# Single replacements in a nanobody against a rhodanese-related sulfurtransferase

The target is a rhodanese-related sulfurtransferase from Flavobacteriales.

Target sequence: MSTTITEFKHVKEYLEKEALVLDVRTEAEYNEGHVKDSLHIVLDELEYEIDQLKALQKPIITCCRSGARSQKAKDILEENGIDVINGGPWQHVESYI

Starting nanobody and first template, numbered sequentially: QLQLVESGGGLVQPGGSLRLSCEASGFPFRYNVMGWYRQAPGKQRELVAFITQDGSTNYADSVKGRFTISRDNAKNTVYLQMNSLRPEDTAIYYCAKAKGISPSTEPSAYNYWGKGTPVTVSS

Folding the sequences together gives this model.
Amino acid sequence: MSTTITEFKHVKEYLEKEALVLDVRTEAEYNEGHVKDSLHIVLDELEYEIDQLKALQKPIITCCRSGARSQKAKDILEENGIDVINGGPWQHVESYI
Amino acid sequence: QLQLVESGGGLVQPGGSLRLSCEASGFPFRYNVMGWYRQAPGKQRELVAFITQDGSTNYADSVKGRFTISRDNAKNTVYLQMNSLRPEDTAIYYCAKAKGISPSTEPSAYNYWGKGTPVTVSS
Repeated sequence: MSTTITEFKHVKEYLEKEALVLDVRTEAEYNEGHVKDSLHIVLDELEYEIDQLKALQKPIITCCRSGARSQKAKDILEENGIDVINGGPWQHVESYI
Repeated sequence: QLQLVESGGGLVQPGGSLRLSCEASGFPFRYNVMGWYRQAPGKQRELVAFITQDGSTNYADSVKGRFTISRDNAKNTVYLQMNSLRPEDTAIYYCAKAKGISPSTEPSAYNYWGKGTPVTVSS
């Protein structure tokens, strides 16, 4: 499925609400470049962090390389009551900062 | 890239004090759980203390009341103030960064480790 930048709406709005950017890519990908100050939790480890993410009481913007992993992250977080959007590629999120 | 650089170790007499520092780079320090571990010769690496992003702390029972972990997010640095040192505190002390933001005492929850700074407590 092709995802375009225009399909990842509301990033600016969430950033204005002081949402946290959550990058769910691998350690290697994150170390090569990422949104400044983004949280990093590899997608496969996300389930173990849900309680602490909820405790932050902040909206979340997920991001990854293309939007697929960040969609899975959004679904997991949303099912657990977190206010979250899929921000798509991390460069898309970075463009609003 | 990501680095954790410990300093402040050395030789000290029983009852003395040392302050360890760990300067971090290559990641957004302020959100991560940071920990100090130590390893004495022939023993497994063990937790000394950790500190969360909001400043909550946890200590091993053997150091509680004597050691204080703290962080300075402006300097990307975590500290370990060690007071009332005993010979059994002799070890290599390692700074560690957790994989995520949830606190843990398990070494497997930490994915980056410094080279370590040796501390020797002896008469």

All structures and outcomes are computed predictions of binding, not measurements.

## Round 1: glycine 100 to lysine

Binder Gly100, in CDR3, only grazes target Glu49. Bearing lysine here, the binder is predicted to bind less strongly, and the template stands. The variant cannot be placed reliably, but a long side chain may fit poorly despite the nearby negative charge.

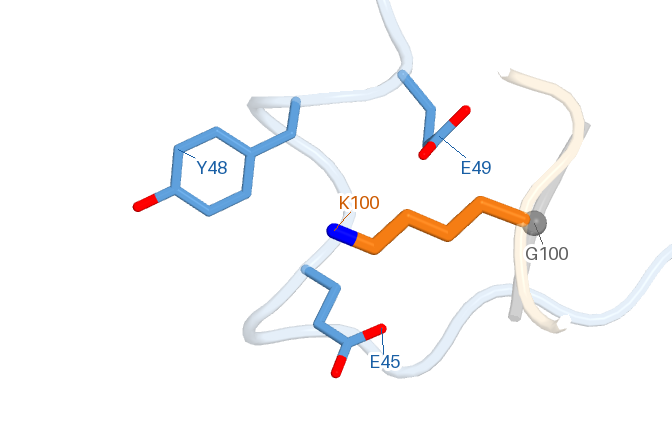
Glycine 100 (gray) to lysine (orange), with target Glu45, Tyr48 and Glu49 (blue). The close-ups each come from a single predicted structure, whose polar contacts are dashed; some don't hold up in repeat predictions, and the text doesn't count them.

## Round 2: serine 102 to glutamate

Ser102, in CDR3, hydrogen-bonds to the backbone of target Tyr48 and, through both side chain and backbone, to Glu49. The variant is modelled as a severely compromised binder and is dropped. Its pose is uncertain; glutamate probably disrupts these bonds and repels Glu49.

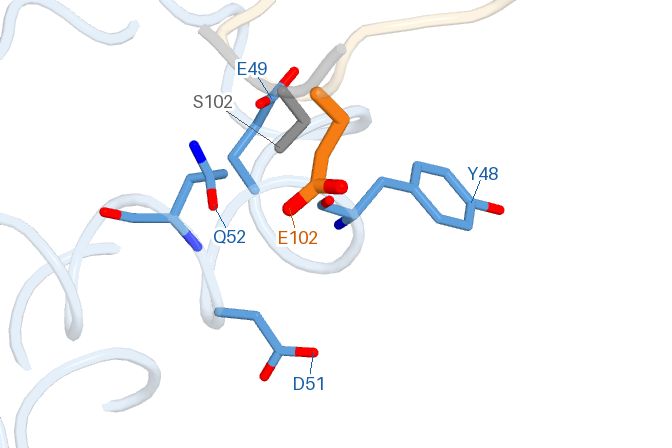
Serine 102 to glutamate, overlaid on the template's pose, with target Tyr48, Glu49, Asp51 and Gln52.

## Round 3: tyrosine 112 to arginine

Tyr112, in CDR3, hydrogen-bonds to target Asn31. The change is predicted to be neutral for binding, so tyrosine stays. Arginine keeps that bond and adds a salt bridge to target Glu27, whose benefit may be offset by the cost of shedding water.

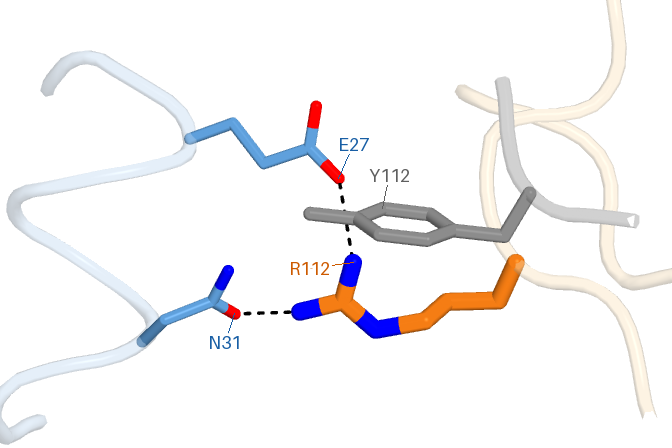
Tyrosine 112 to arginine, with target Glu27 and Asn31.

## Round 4: tyrosine 31 to glutamine

Tyr31, in CDR1, rests against target Leu20. After this replacement, a large loss in affinity is expected, and the template is kept. No dependable pose emerges; a polar amide is probably a poor substitute for a ring against leucine.

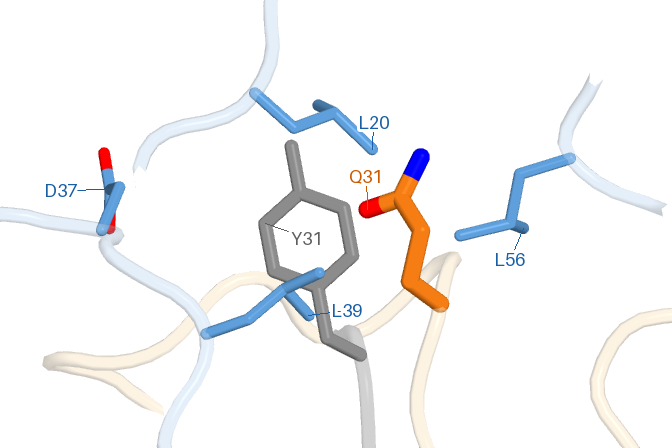
Tyrosine 31 to glutamine, with target Leu20, Asp37, Leu39 and Leu56.

## Round 5: tyrosine 112 to asparagine

Binder Tyr112 has target Asn31 as its hydrogen-bond partner. Bearing asparagine, the binder is predicted to bind about as strongly, and the replacement is not adopted. Asparagine bonds to target Glu27 instead, suggesting that polar contacts here are interchangeable.

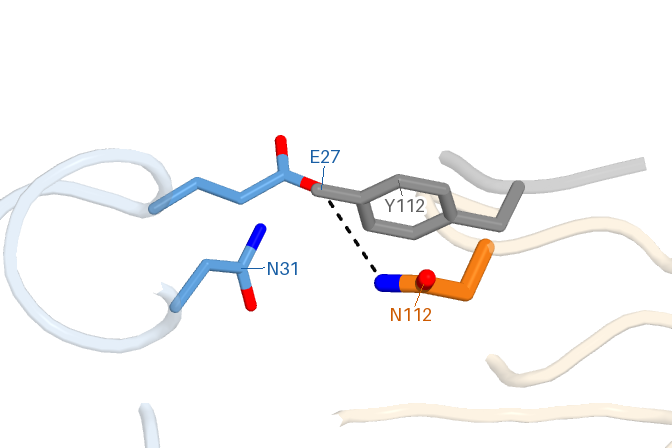
Tyrosine 112 to asparagine, with target Glu27 and Asn31.

## Round 6: arginine 30 to serine

Arg30, in CDR1, makes no lasting contact with the target. The variant is modelled as equivalent to the template, which is retained. Serine forms no steady contact either, which likely explains the tolerance.

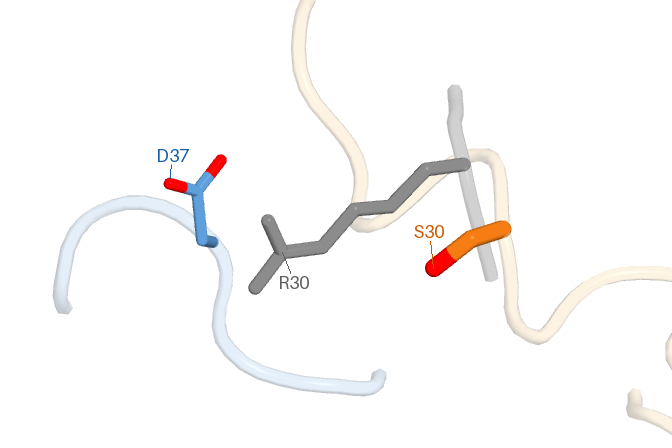
Arginine 30 to serine, with target Asp37.

## Round 7: tyrosine 31 to arginine

Binder Tyr31 lies against target Leu20. The change is predicted to hurt binding greatly and is discarded. The variant has no reliable placement, but as with glutamine, a flexible polar side chain seems ill suited to this hydrophobic spot.

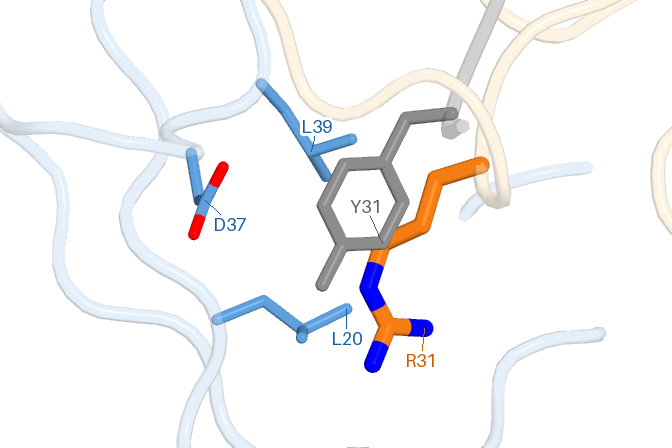
Tyrosine 31 to arginine, with target Leu20, Asp37 and Leu39.

## Round 8: serine 102 to isoleucine

Binder Ser102 hydrogen-bonds to target Tyr48 and Glu49. After this replacement, computed affinity falls far below the template's, so serine stays. The pose is unresolved. Isoleucine, like glutamate, is larger and lacks a hydroxyl, suggesting a need for a small hydrogen-bond donor.

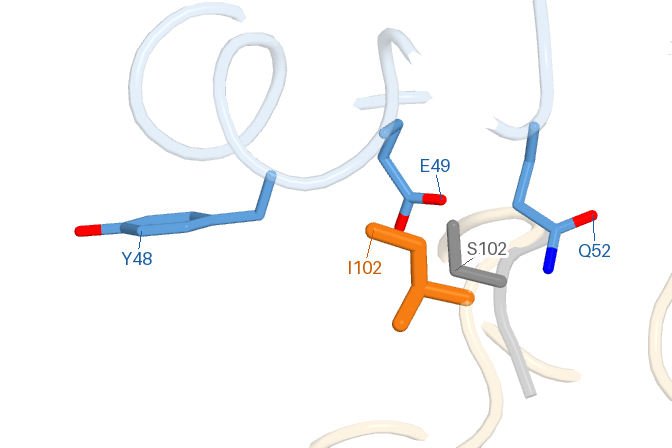
Serine 102 to isoleucine, with target Tyr48, Glu49 and Gln52.

## Round 9: isoleucine 101 to asparagine

Ile101, in CDR3, nestles against target Gln52, Leu53 and Leu56, while its backbone bonds to Glu49. Bearing asparagine, the binder is predicted to bind far less strongly and is set aside. Its contacts are uncertain, but an amide probably matches the leucines poorly.

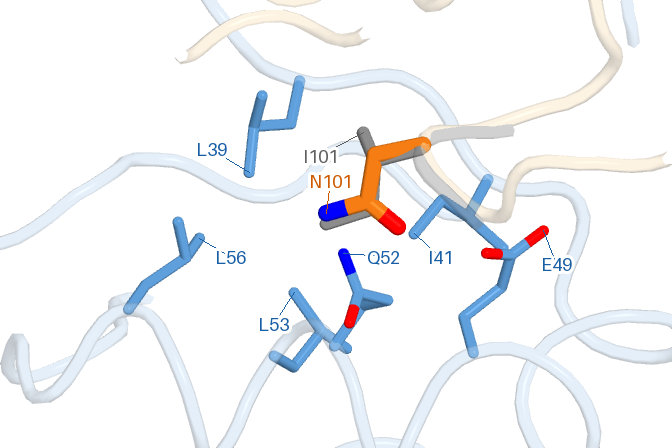
Isoleucine 101 to asparagine, overlaid on the template's pose, with target Glu49, Gln52, Leu53 and Leu56.

## Round 10: arginine 30 to lysine

Binder Arg30 has no steady partner on the target. The variant is modelled as a comparable binder, and arginine remains. Lysine finds no partner either, consistent with a position that contributes little to the interface.

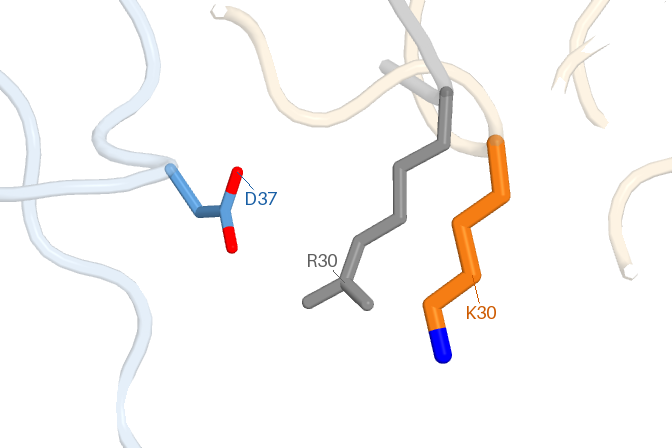
Arginine 30 to lysine, with target Asp37.

## Round 11: proline 28 to alanine

Pro28, in CDR1, sits against target loop residues Asp37 and Ser38. The change is predicted to help binding, and the variant becomes the template. Alanine retains only the Asp37 contact, while binder Gln53 now meets target Leu56. Removing proline's backbone constraint may let the binder settle more favorably.

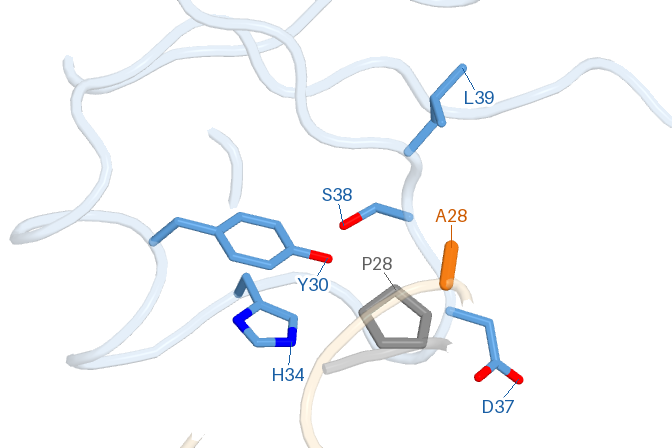
Proline 28 to alanine, with target Tyr30, His34, Asp37, Ser38 and Leu39.

## Round 12: glycine 100 to lysine

In the Ala28 template, Gly100 lightly brushes target Ile41 and Glu49. After this replacement, a large loss in affinity is expected, so glycine stays. Lysine lies along target Glu45 and Glu49, but binder Ile101 loses target Leu56 and binder Ser102 loses its bond to target Tyr48. The added bulk apparently displaces its neighbors.

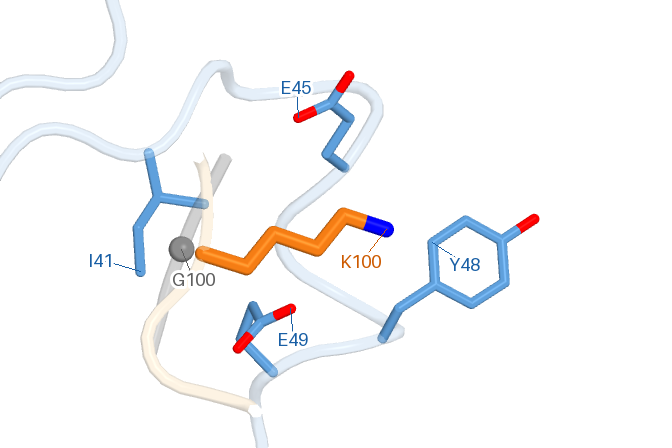
Glycine 100 to lysine, with target Ile41, Glu45, Tyr48 and Glu49.

## Round 13: glycine 26 to serine

Gly26, in CDR1, scarcely reaches target Tyr30 and His34. Bearing serine, the binder is predicted to bind less strongly, and the template stands. Ser26 makes a backbone hydrogen bond to His34, and binder Ala28 and Tyr112 gain packing against target Ser38 and Asn31, respectively. These added contacts do not explain the loss.

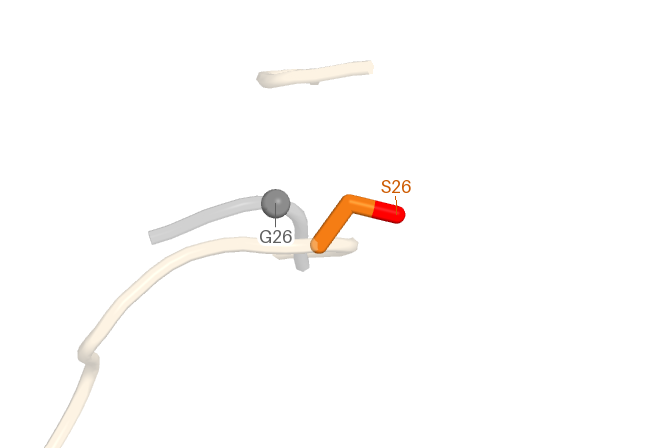
Glycine 26 to serine, with no target residue near enough to draw.

## Round 14: glycine 26 to isoleucine

Binder Gly26 only skims target Tyr30 and His34. The variant is modelled as a compromised binder and is dropped. Isoleucine makes no persistent contact. Since both polar and hydrophobic replacements fare worse, the loop may depend on glycine's backbone freedom.

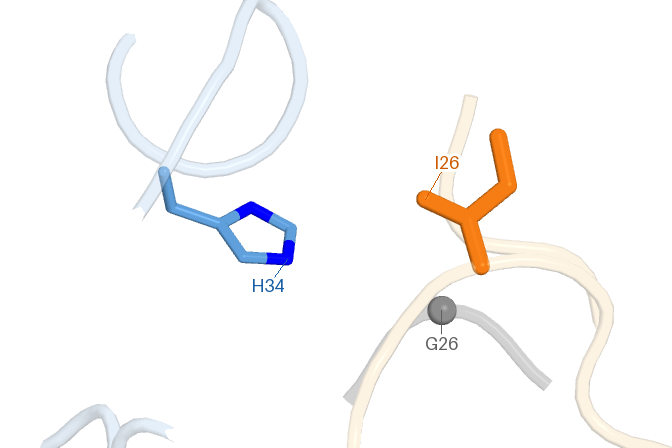
Glycine 26 to isoleucine, with target His34.

## Round 15: glutamine 53 to lysine

Gln53, in CDR2, leans on target Leu56. The change is predicted to be neutral for binding and is not carried forward. Lysine preserves that contact and adds a hydrogen bond to target Gln52, which may be worth little in competition with water.

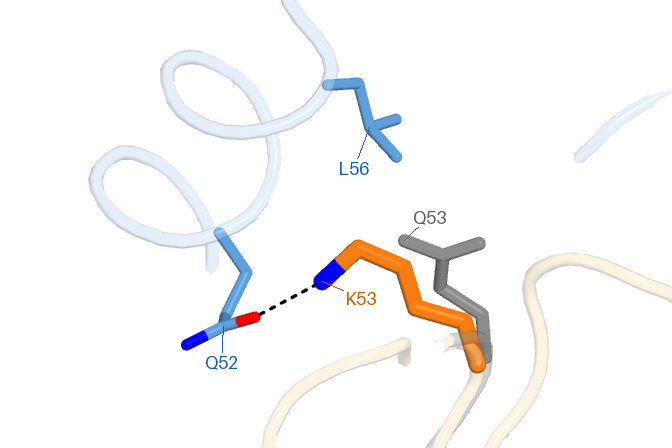
Glutamine 53 to lysine, with target Gln52 and Leu56.

## Round 16: isoleucine 101 to threonine

In this template, Ile101 contacts target Leu39, Gln52, Leu53 and Leu56, with its backbone bonded to Glu49. After this replacement, computed affinity drops steeply, so isoleucine stays. No trustworthy pose is obtained. Threonine keeps the branched shape but is probably too small and polar for the leucine cluster.

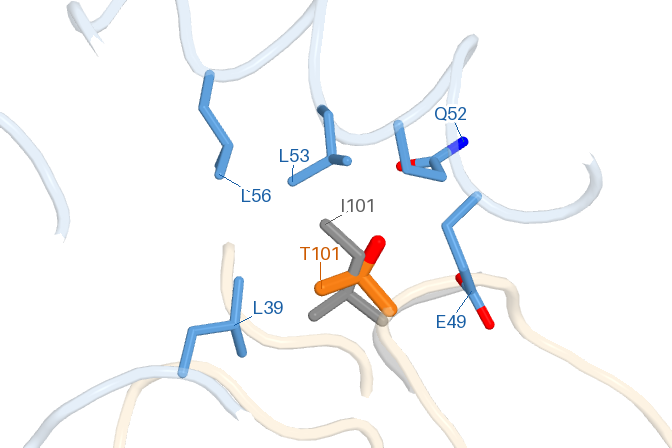
Isoleucine 101 to threonine, overlaid on the template's pose, with target Leu39, Gln52, Leu53 and Leu56.

## Round 17: isoleucine 101 to tyrosine

Binder Ile101 occupies the same cluster of target leucines. Bearing tyrosine, the binder is predicted to bind less strongly and is not kept. Tyrosine retains target Leu39 and Glu49, reaches Ile41 and bonds to the His40 backbone, but leaves Gln52, Leu53 and Leu56. Binder Tyr31 also gains target Leu39. These loop contacts apparently cannot replace isoleucine's fit against the helix.

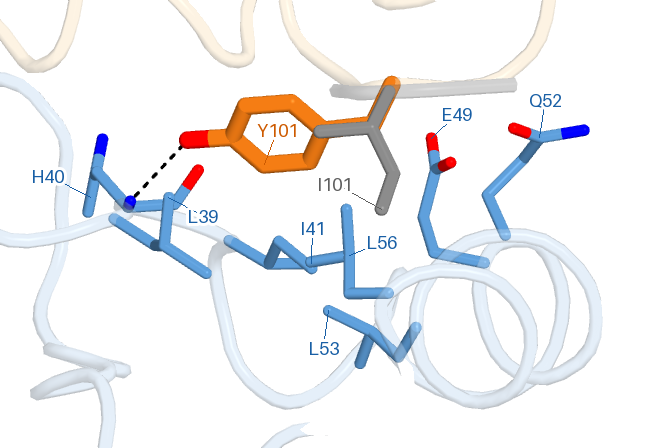
Isoleucine 101 to tyrosine, with target Leu39, His40, Ile41, Glu49, Gln52, Leu53 and Leu56.

## Round 18: alanine 28 to tyrosine

Binder Ala28 touches only target Asp37. The variant is modelled as an improved binder and becomes the template. Tyrosine spreads across target Leu20, Asp37, Ser38 and Leu39, and binder Lys99 gains a salt bridge to target Glu45. The ring likely buries hydrophobic surface beyond alanine's reach.

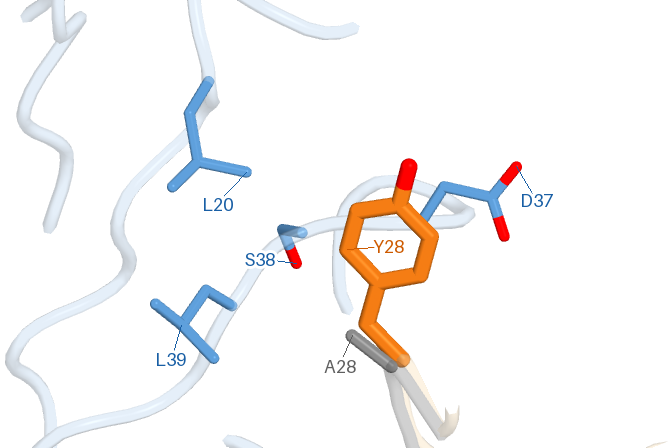
Alanine 28 to tyrosine, with target Leu20, Asp37, Ser38 and Leu39.

## The best design and what the predictions favor

The best design differs from the start only by proline 28 to tyrosine. It is predicted to bind far better, with moderate confidence in the modelled interface.

Final sequence: QLQLVESGGGLVQPGGSLRLSCEASGFYFRYNVMGWYRQAPGKQRELVAFITQDGSTNYADSVKGRFTISRDNAKNTVYLQMNSLRPEDTAIYYCAKAKGISPSTEPSAYNYWGKGTPVTVSS

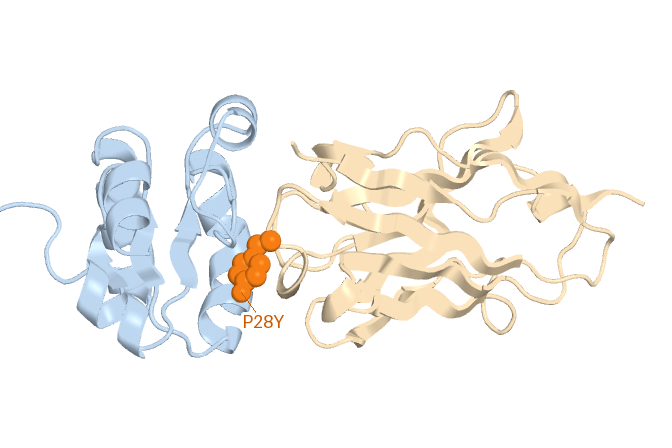
The final complex, with the target pale blue, the binder pale orange and binder Tyr28 as orange spheres.

The predictions favor covering the target's leucines with aromatic and aliphatic side chains: binder Tyr28 over Leu20 and Leu39, Tyr31 against Leu20 and Leu56, and Ile101 among Leu39, Leu53 and Leu56. They also favor serine's small hydroxyl at binder position 102, bonding to target Tyr48 and Glu49. Binder Lys99, Pro103 and Asn111 contact target Glu45, Gln52 and Glu27, respectively, but are untested.

Replacements to avoid are glutamine or arginine at binder position 31, polar or oversized residues at 101, larger residues at 102, and those tried at Gly26 and Gly100. Positions 30, 53 and 112 tolerate the polar alternatives tested, and an added polar contact at 53 or 112 brings no predicted gain.